Researcher: The target is a lipoate-protein ligase, with this sequence: MERSADYKASGGKLVRIRLTEEAGHIRSVRITGDFFLIPEESVGKLEKMLEDTPLREQEIRLLVNRFYSATQAQGAGVTPDDFVKALLATREV

The starting binder is a nanobody, numbered sequentially rather than by an antibody scheme: QVQLVETGGGLVQPGGSLRLSCTASGFTVGTNKMTWYRQAPGKQRELVAVILKNEPGGNYTDSVRGRFTISRDNTKNMVYLQMNSLKPEDTAVYYCNVPSYDSWGQGTQVTVSS

Computed backbone of the complex, before any changes:
């Protein structure tokens, strides 16, 4: 099943999620938008970390927060909570 | 057929240690994300630790960070949870999980009591 969301982050930036979900788990995910992360390639790391993750807040929040601490990612116009909320927004019809 | 079997639970005093083992069959632990959950009586199942495929290090919830270590042994197809500095609030049934198959073990009881 394919799911998507366009989420307006608290800083006004767009976070766009396109994912495939099977039996309540993320199989693949693409995170795009007009936010700015440093290092630039760090978004791909988050995408890989989310593979085979239940589409649930507890699991998603753990991995998003770990992504920031492990990569020392810094975002302009986007926070860790914005990514969590964007991912969870894909559950809405 | 995918199966997971947890062992190593028991009764331990506060401050003590236990090592849980999860024996996997029907898939390879080294190429899969592996997860430990726990559930205390009357509470919802909560996430404890995750080890990502192809990574040696684990990821932990705040309640266990610094005390618990998740690891795997690919030659034995096993996942471990080393639990140190145990507290009464760690009392629960601990479950091993492979998210890609949405498969769970039967759980092993850990009781931390003086």

Where do they meet?

Modeller: Every structure and binding outcome here is computed, not measured. The binder's CDR1 and CDR2 meet the target around M49 and E51, with CDR2 also reaching helix residues K45 and R66. CDR3 lies against the target's strand residues H25, R27 and D52, while the framework covers its helical Q58, E59 and L62.

Researcher: How does the first step, G58K, alter recognition of the target?

Modeller: Predicted recognition worsens greatly. In CDR2, G58 only grazes target R66, and with lysine the binder has no reliable placement. A positive charge near that arginine may be repelled.

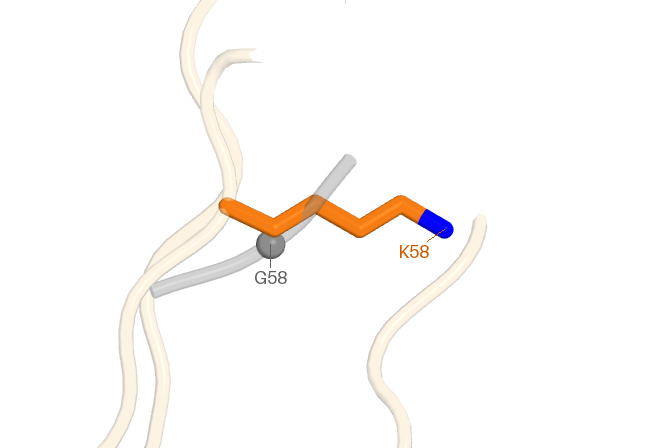
G58K overlaid on the earlier pose, old side chain gray and new orange, with no target residue (blue in other close-ups) near enough to draw. Only one of the repeated predictions is pictured each time, with dashes for its possible hydrogen bonds; only those that persist from model to model count as bonds in the text.

Researcher: Tell me what K53M does to affinity.

Modeller: It sharply lowers predicted affinity. K53 in CDR2 forms a salt bridge with target E51, whereas the variant cannot be positioned with confidence. Methionine keeps much of the length but none of the charge, so the charge probably matters.

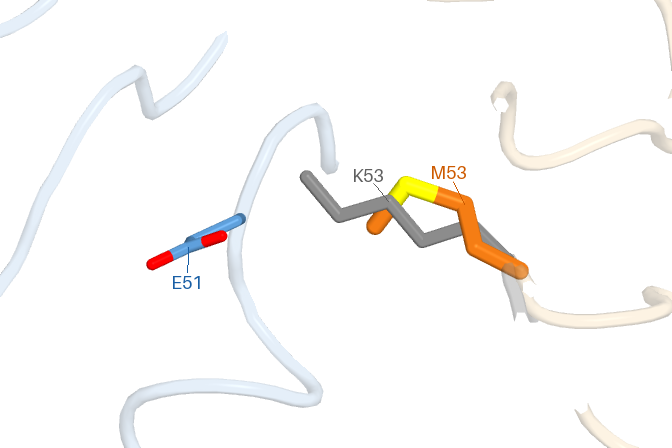
K53M overlaid on the earlier pose, beside target E51.

Researcher: With K33E, would the complex be more or less stable?

Modeller: Far less stable, as modelled. K33 in CDR1 hydrogen-bonds to target T53 and the backbone of M49 and E51, and rests against D52. Glutamate gives no dependable complex, presumably because it cannot donate those bonds and brings negative charge to an acidic patch.

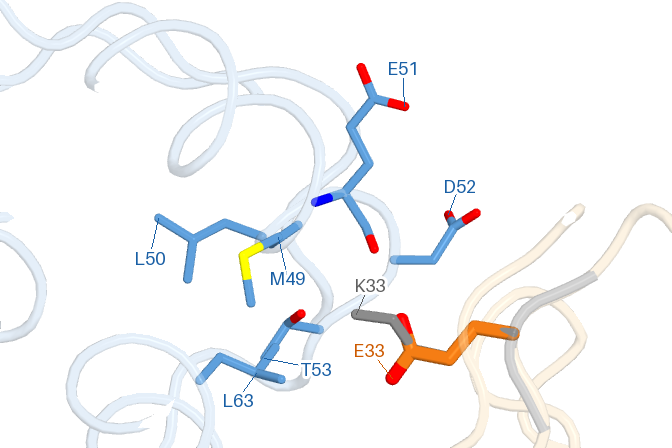
K33E on the earlier pose, with target M49 through T53 and L63.

Researcher: True or false: the S100L variant and the starting design bind about equally.

Modeller: True in the predictions, so serine stays. Either residue at this CDR3 position touches target D52 and makes a backbone hydrogen bond to R27. That bond needs no particular side chain, which may explain the tolerance.

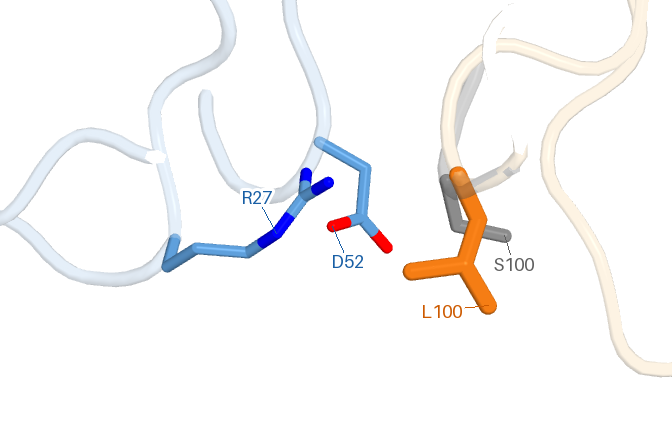
S100L with target R27 and D52.

Researcher: How does D102L alter recognition?

Modeller: Predicted recognition improves, making this the best design so far. D102 in CDR3 lies against target H25, and leucine keeps that contact while also reaching A23. A nonpolar side chain plausibly suits the alanine methyl and histidine ring better than a carboxylate does.

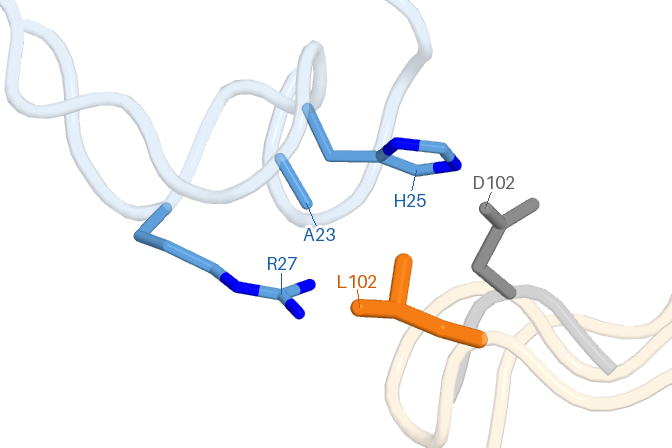
D102L with target A23, H25 and R27.

Researcher: What does adding K33L do to affinity?

Modeller: Computed affinity falls steeply. Lysine's hydrogen bonds to target M49, E51 and T53 are impossible for leucine, and no convincing arrangement emerges. Since leucine is neutral, merely avoiding a negative charge here seems insufficient.

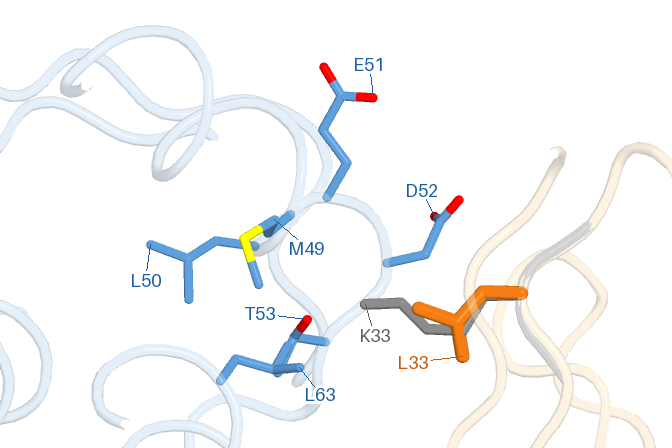
K33L on the earlier pose, with target M49 through T53 and L63.

Researcher: Would P99D make the complex more or less stable?

Modeller: Much less stable, by prediction. P99 in CDR3 sits against target D52, and with aspartate the binding geometry is uncertain. Proline may hold the loop in shape, and an acid beside D52 could add repulsion.

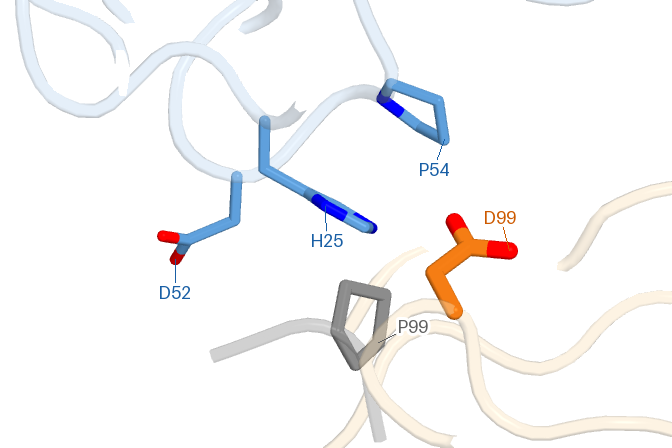
P99D with target H25, D52 and P54.

Researcher: Suppose I claim that L102R binds about as well as the best design so far.

Modeller: False; it is predicted to bind far worse. Leucine covers target A23 and H25, while arginine leaves the binder without a trustworthy position. A long, charged side chain probably fits that patch poorly, especially with target R27 nearby.

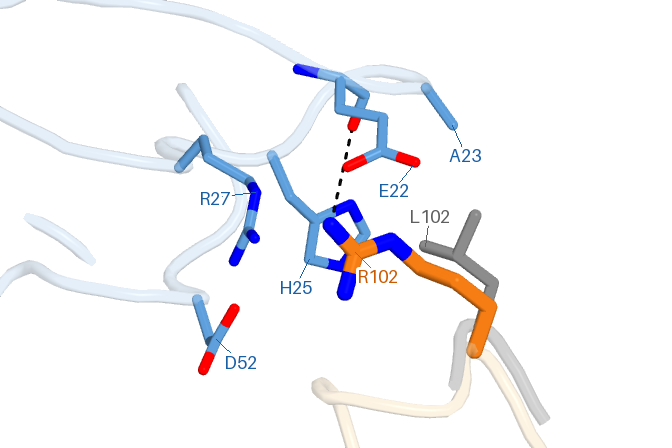
L102R with target E22, A23, H25, R27 and D52.

Researcher: What happens to recognition with L102I?

Modeller: It worsens greatly in the model, so leucine stays. Isoleucine touches the same target residues, A23 and H25, though binder V50 loses contact with target L62. Branching nearer the backbone might be awkward, but the contacts don't explain so large a drop.

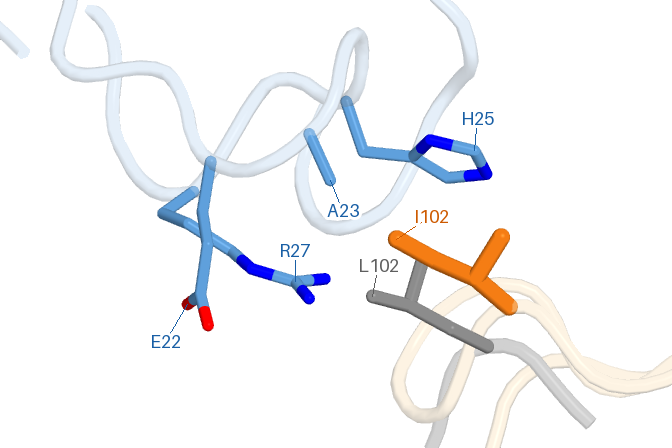
L102I with target E22, A23, H25 and R27.

Researcher: Tell me how N59V affects affinity.

Modeller: It raises predicted affinity and is carried forward with D102L. In CDR2, both residues lie against target L62 and R66. Valine gives up asparagine's hydrogen bond to R66, but may better match L62 and the arginine's hydrocarbon stem. Binder V50 loses its L62 contact here too, so that loss alone is unlikely to explain the previous step.

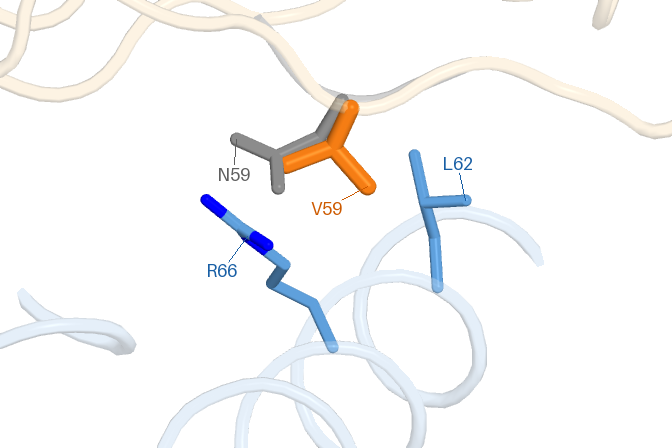
N59V with target L62 and R66.

Researcher: If P99T went in, would the complex be more or less stable?

Modeller: It is expected to be far less stable. Proline's contact with target D52 gives way to an unresolved binding mode. Threonine is uncharged, which suggests that losing the proline ring is costly in itself.

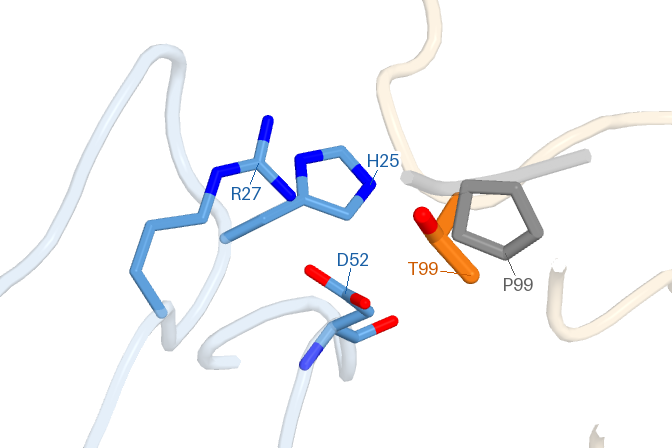
P99T with target H25, R27 and D52.

Researcher: True or false: K33P leaves binding about equal.

Modeller: False; modelled binding is far weaker, with no credible placement. Proline cannot replace lysine's hydrogen bonds to target M49, E51 and T53, and may also distort the backbone. Like glutamate and leucine, it lacks the ammonium group this site appears to need.

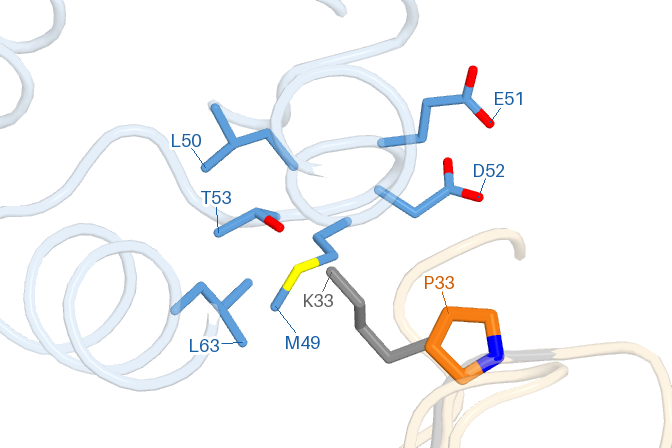
K33P on the earlier pose, with target M49 through T53 and L63.

Researcher: How does G58E change recognition?

Modeller: Predicted recognition improves, and the mutation is kept. Glycine has no consistent contact at this stage, whereas E58 makes a backbone hydrogen bond to target R66. Binder P56 also gains a backbone bond to R66 and settles against it and M49. Glutamate may steady the loop, and the contrast with lysine suggests that negative charge suits this neighbourhood, although no salt bridge appears.

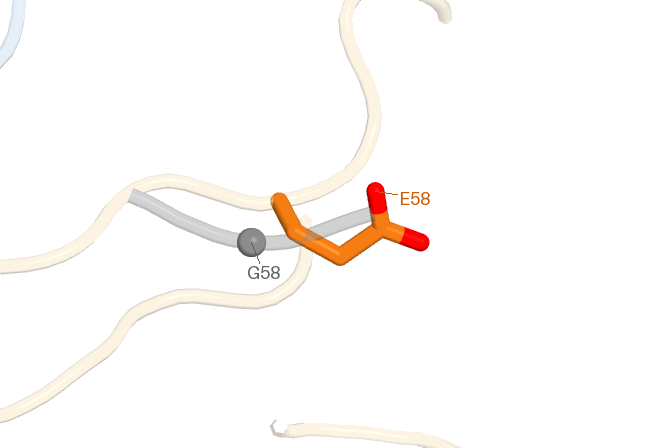
G58E, with no target residue near enough to draw.

Researcher: What does P56Y/S100N do to affinity?

Modeller: It lowers computed affinity greatly. In CDR2, Y56 keeps proline's contacts with target M49 and A70 and its backbone bond to R66, but lies against K45 instead of R66. N100 keeps the backbone bond to target R27 and adds contact with D52. Elsewhere, binder L47 parts from target L62, binder L52 from M49, and binder E58 loses its bond to R66. The bulky tyrosine may displace CDR2, but neither mutation is tested alone.

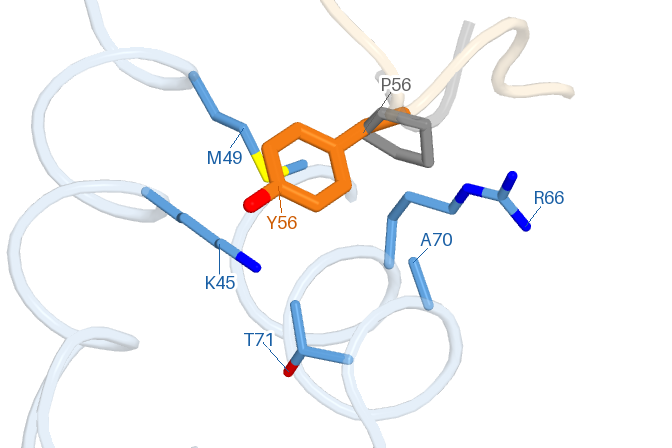
P56Y with target K45, M49, R66, A70 and T71.

Researcher: Would the complex be more or less stable with S100Y?

Modeller: About equally stable, as predicted, so serine remains. Tyrosine preserves the backbone bond to target R27 and adds contact with D52, to no evident benefit. As with leucine, the side chain here seems to matter little.

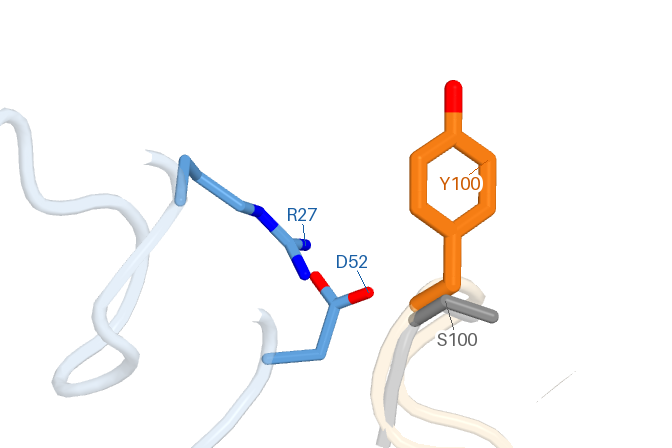
S100Y with target R27 and D52.

Researcher: True or false: V50I/Y101K and the best design so far bind about equally.

Modeller: False; the variant is predicted to bind better, and both mutations are kept. In CDR2, I50 reaches target L63, where valine had no lasting contact. Neither residue at CDR3 position 101 touches the target consistently. Binder Y37 gains a hydrogen bond to target R56, binder S100 trades its R27 bond for contact with D52, and binder V59 leaves L63. Isoleucine's extra carbon may fill a nonpolar gap, but the credit cannot be divided between the mutations.

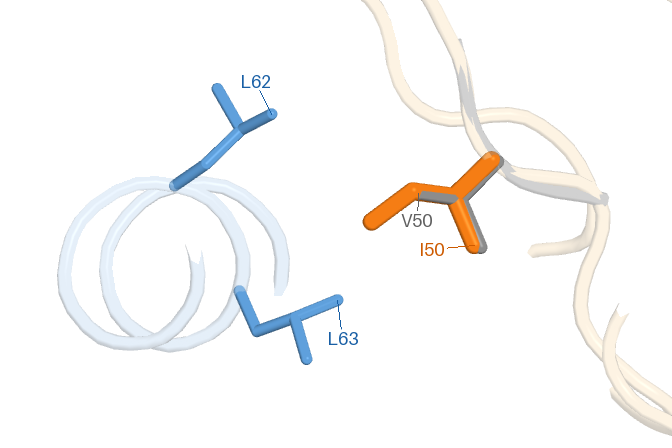
V50I with target L62 and L63.

Researcher: How does P99D/S100T alter recognition?

Modeller: Predicted recognition is far worse, and the pair is dropped. D99 leaves proline's partner, target D52, to lie against H25 and P54 and hydrogen-bond to H25. T100 touches D52 as serine did. Binder K53 gains a salt bridge to D52, but binder Y37 loses its bond to target R56 and binder L102 its contact with A23. This fits a need for proline at 99, though the part played by S100T is not isolated.

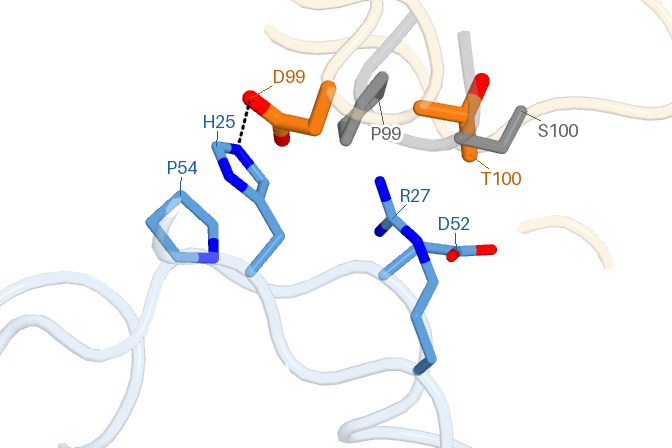
P99D/S100T with target H25, R27, D52 and P54.

Researcher: Which design is best overall?

Modeller: The one carrying V50I/G58E/N59V/Y101K/D102L. Its interface is modelled with confidence, and it is predicted to bind far better than the start: QVQLVETGGGLVQPGGSLRLSCTASGFTVGTNKMTWYRQAPGKQRELVAIILKNEPGEVYTDSVRGRFTISRDNTKNMVYLQMNSLKPEDTAVYYCNVPSKLSWGQGTQVTVSS

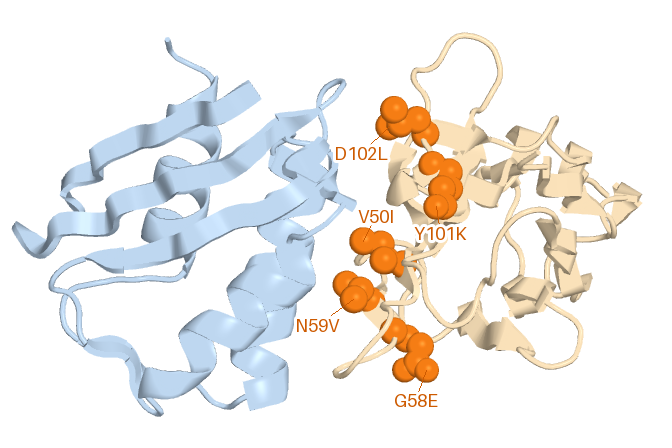
The final complex, target pale blue and binder pale orange, with side chains that differ from the start as orange spheres.

Researcher: What does this target want from a binder?

Modeller: The predictions favor lysines facing its acidic stretch: binder K33 to donate hydrogen bonds to M49, E51 and T53, and binder K53 to pair with E51. In CDR3 they favor proline at 99 against target D52, and leucine specifically at 102 against target A23 and H25. Position 100 accepts serine, leucine or tyrosine.

Along the target's helices, they favor mostly nonpolar side chains. Binder L47, I50 and V59 cover target L62 and L63, while binder L52 and P56 cover M49. Glutamate at 58 joins P56 in backbone bonding to target R66, and binder Y37 bonds to target R56 and E59. The case for Y37, L47 and L52 rests on contacts alone, and that for I50 and P56 on paired mutations.

They argue against replacing binder K33, K53 or P99, putting lysine at 58, or using arginine or even the closely related isoleucine at 102.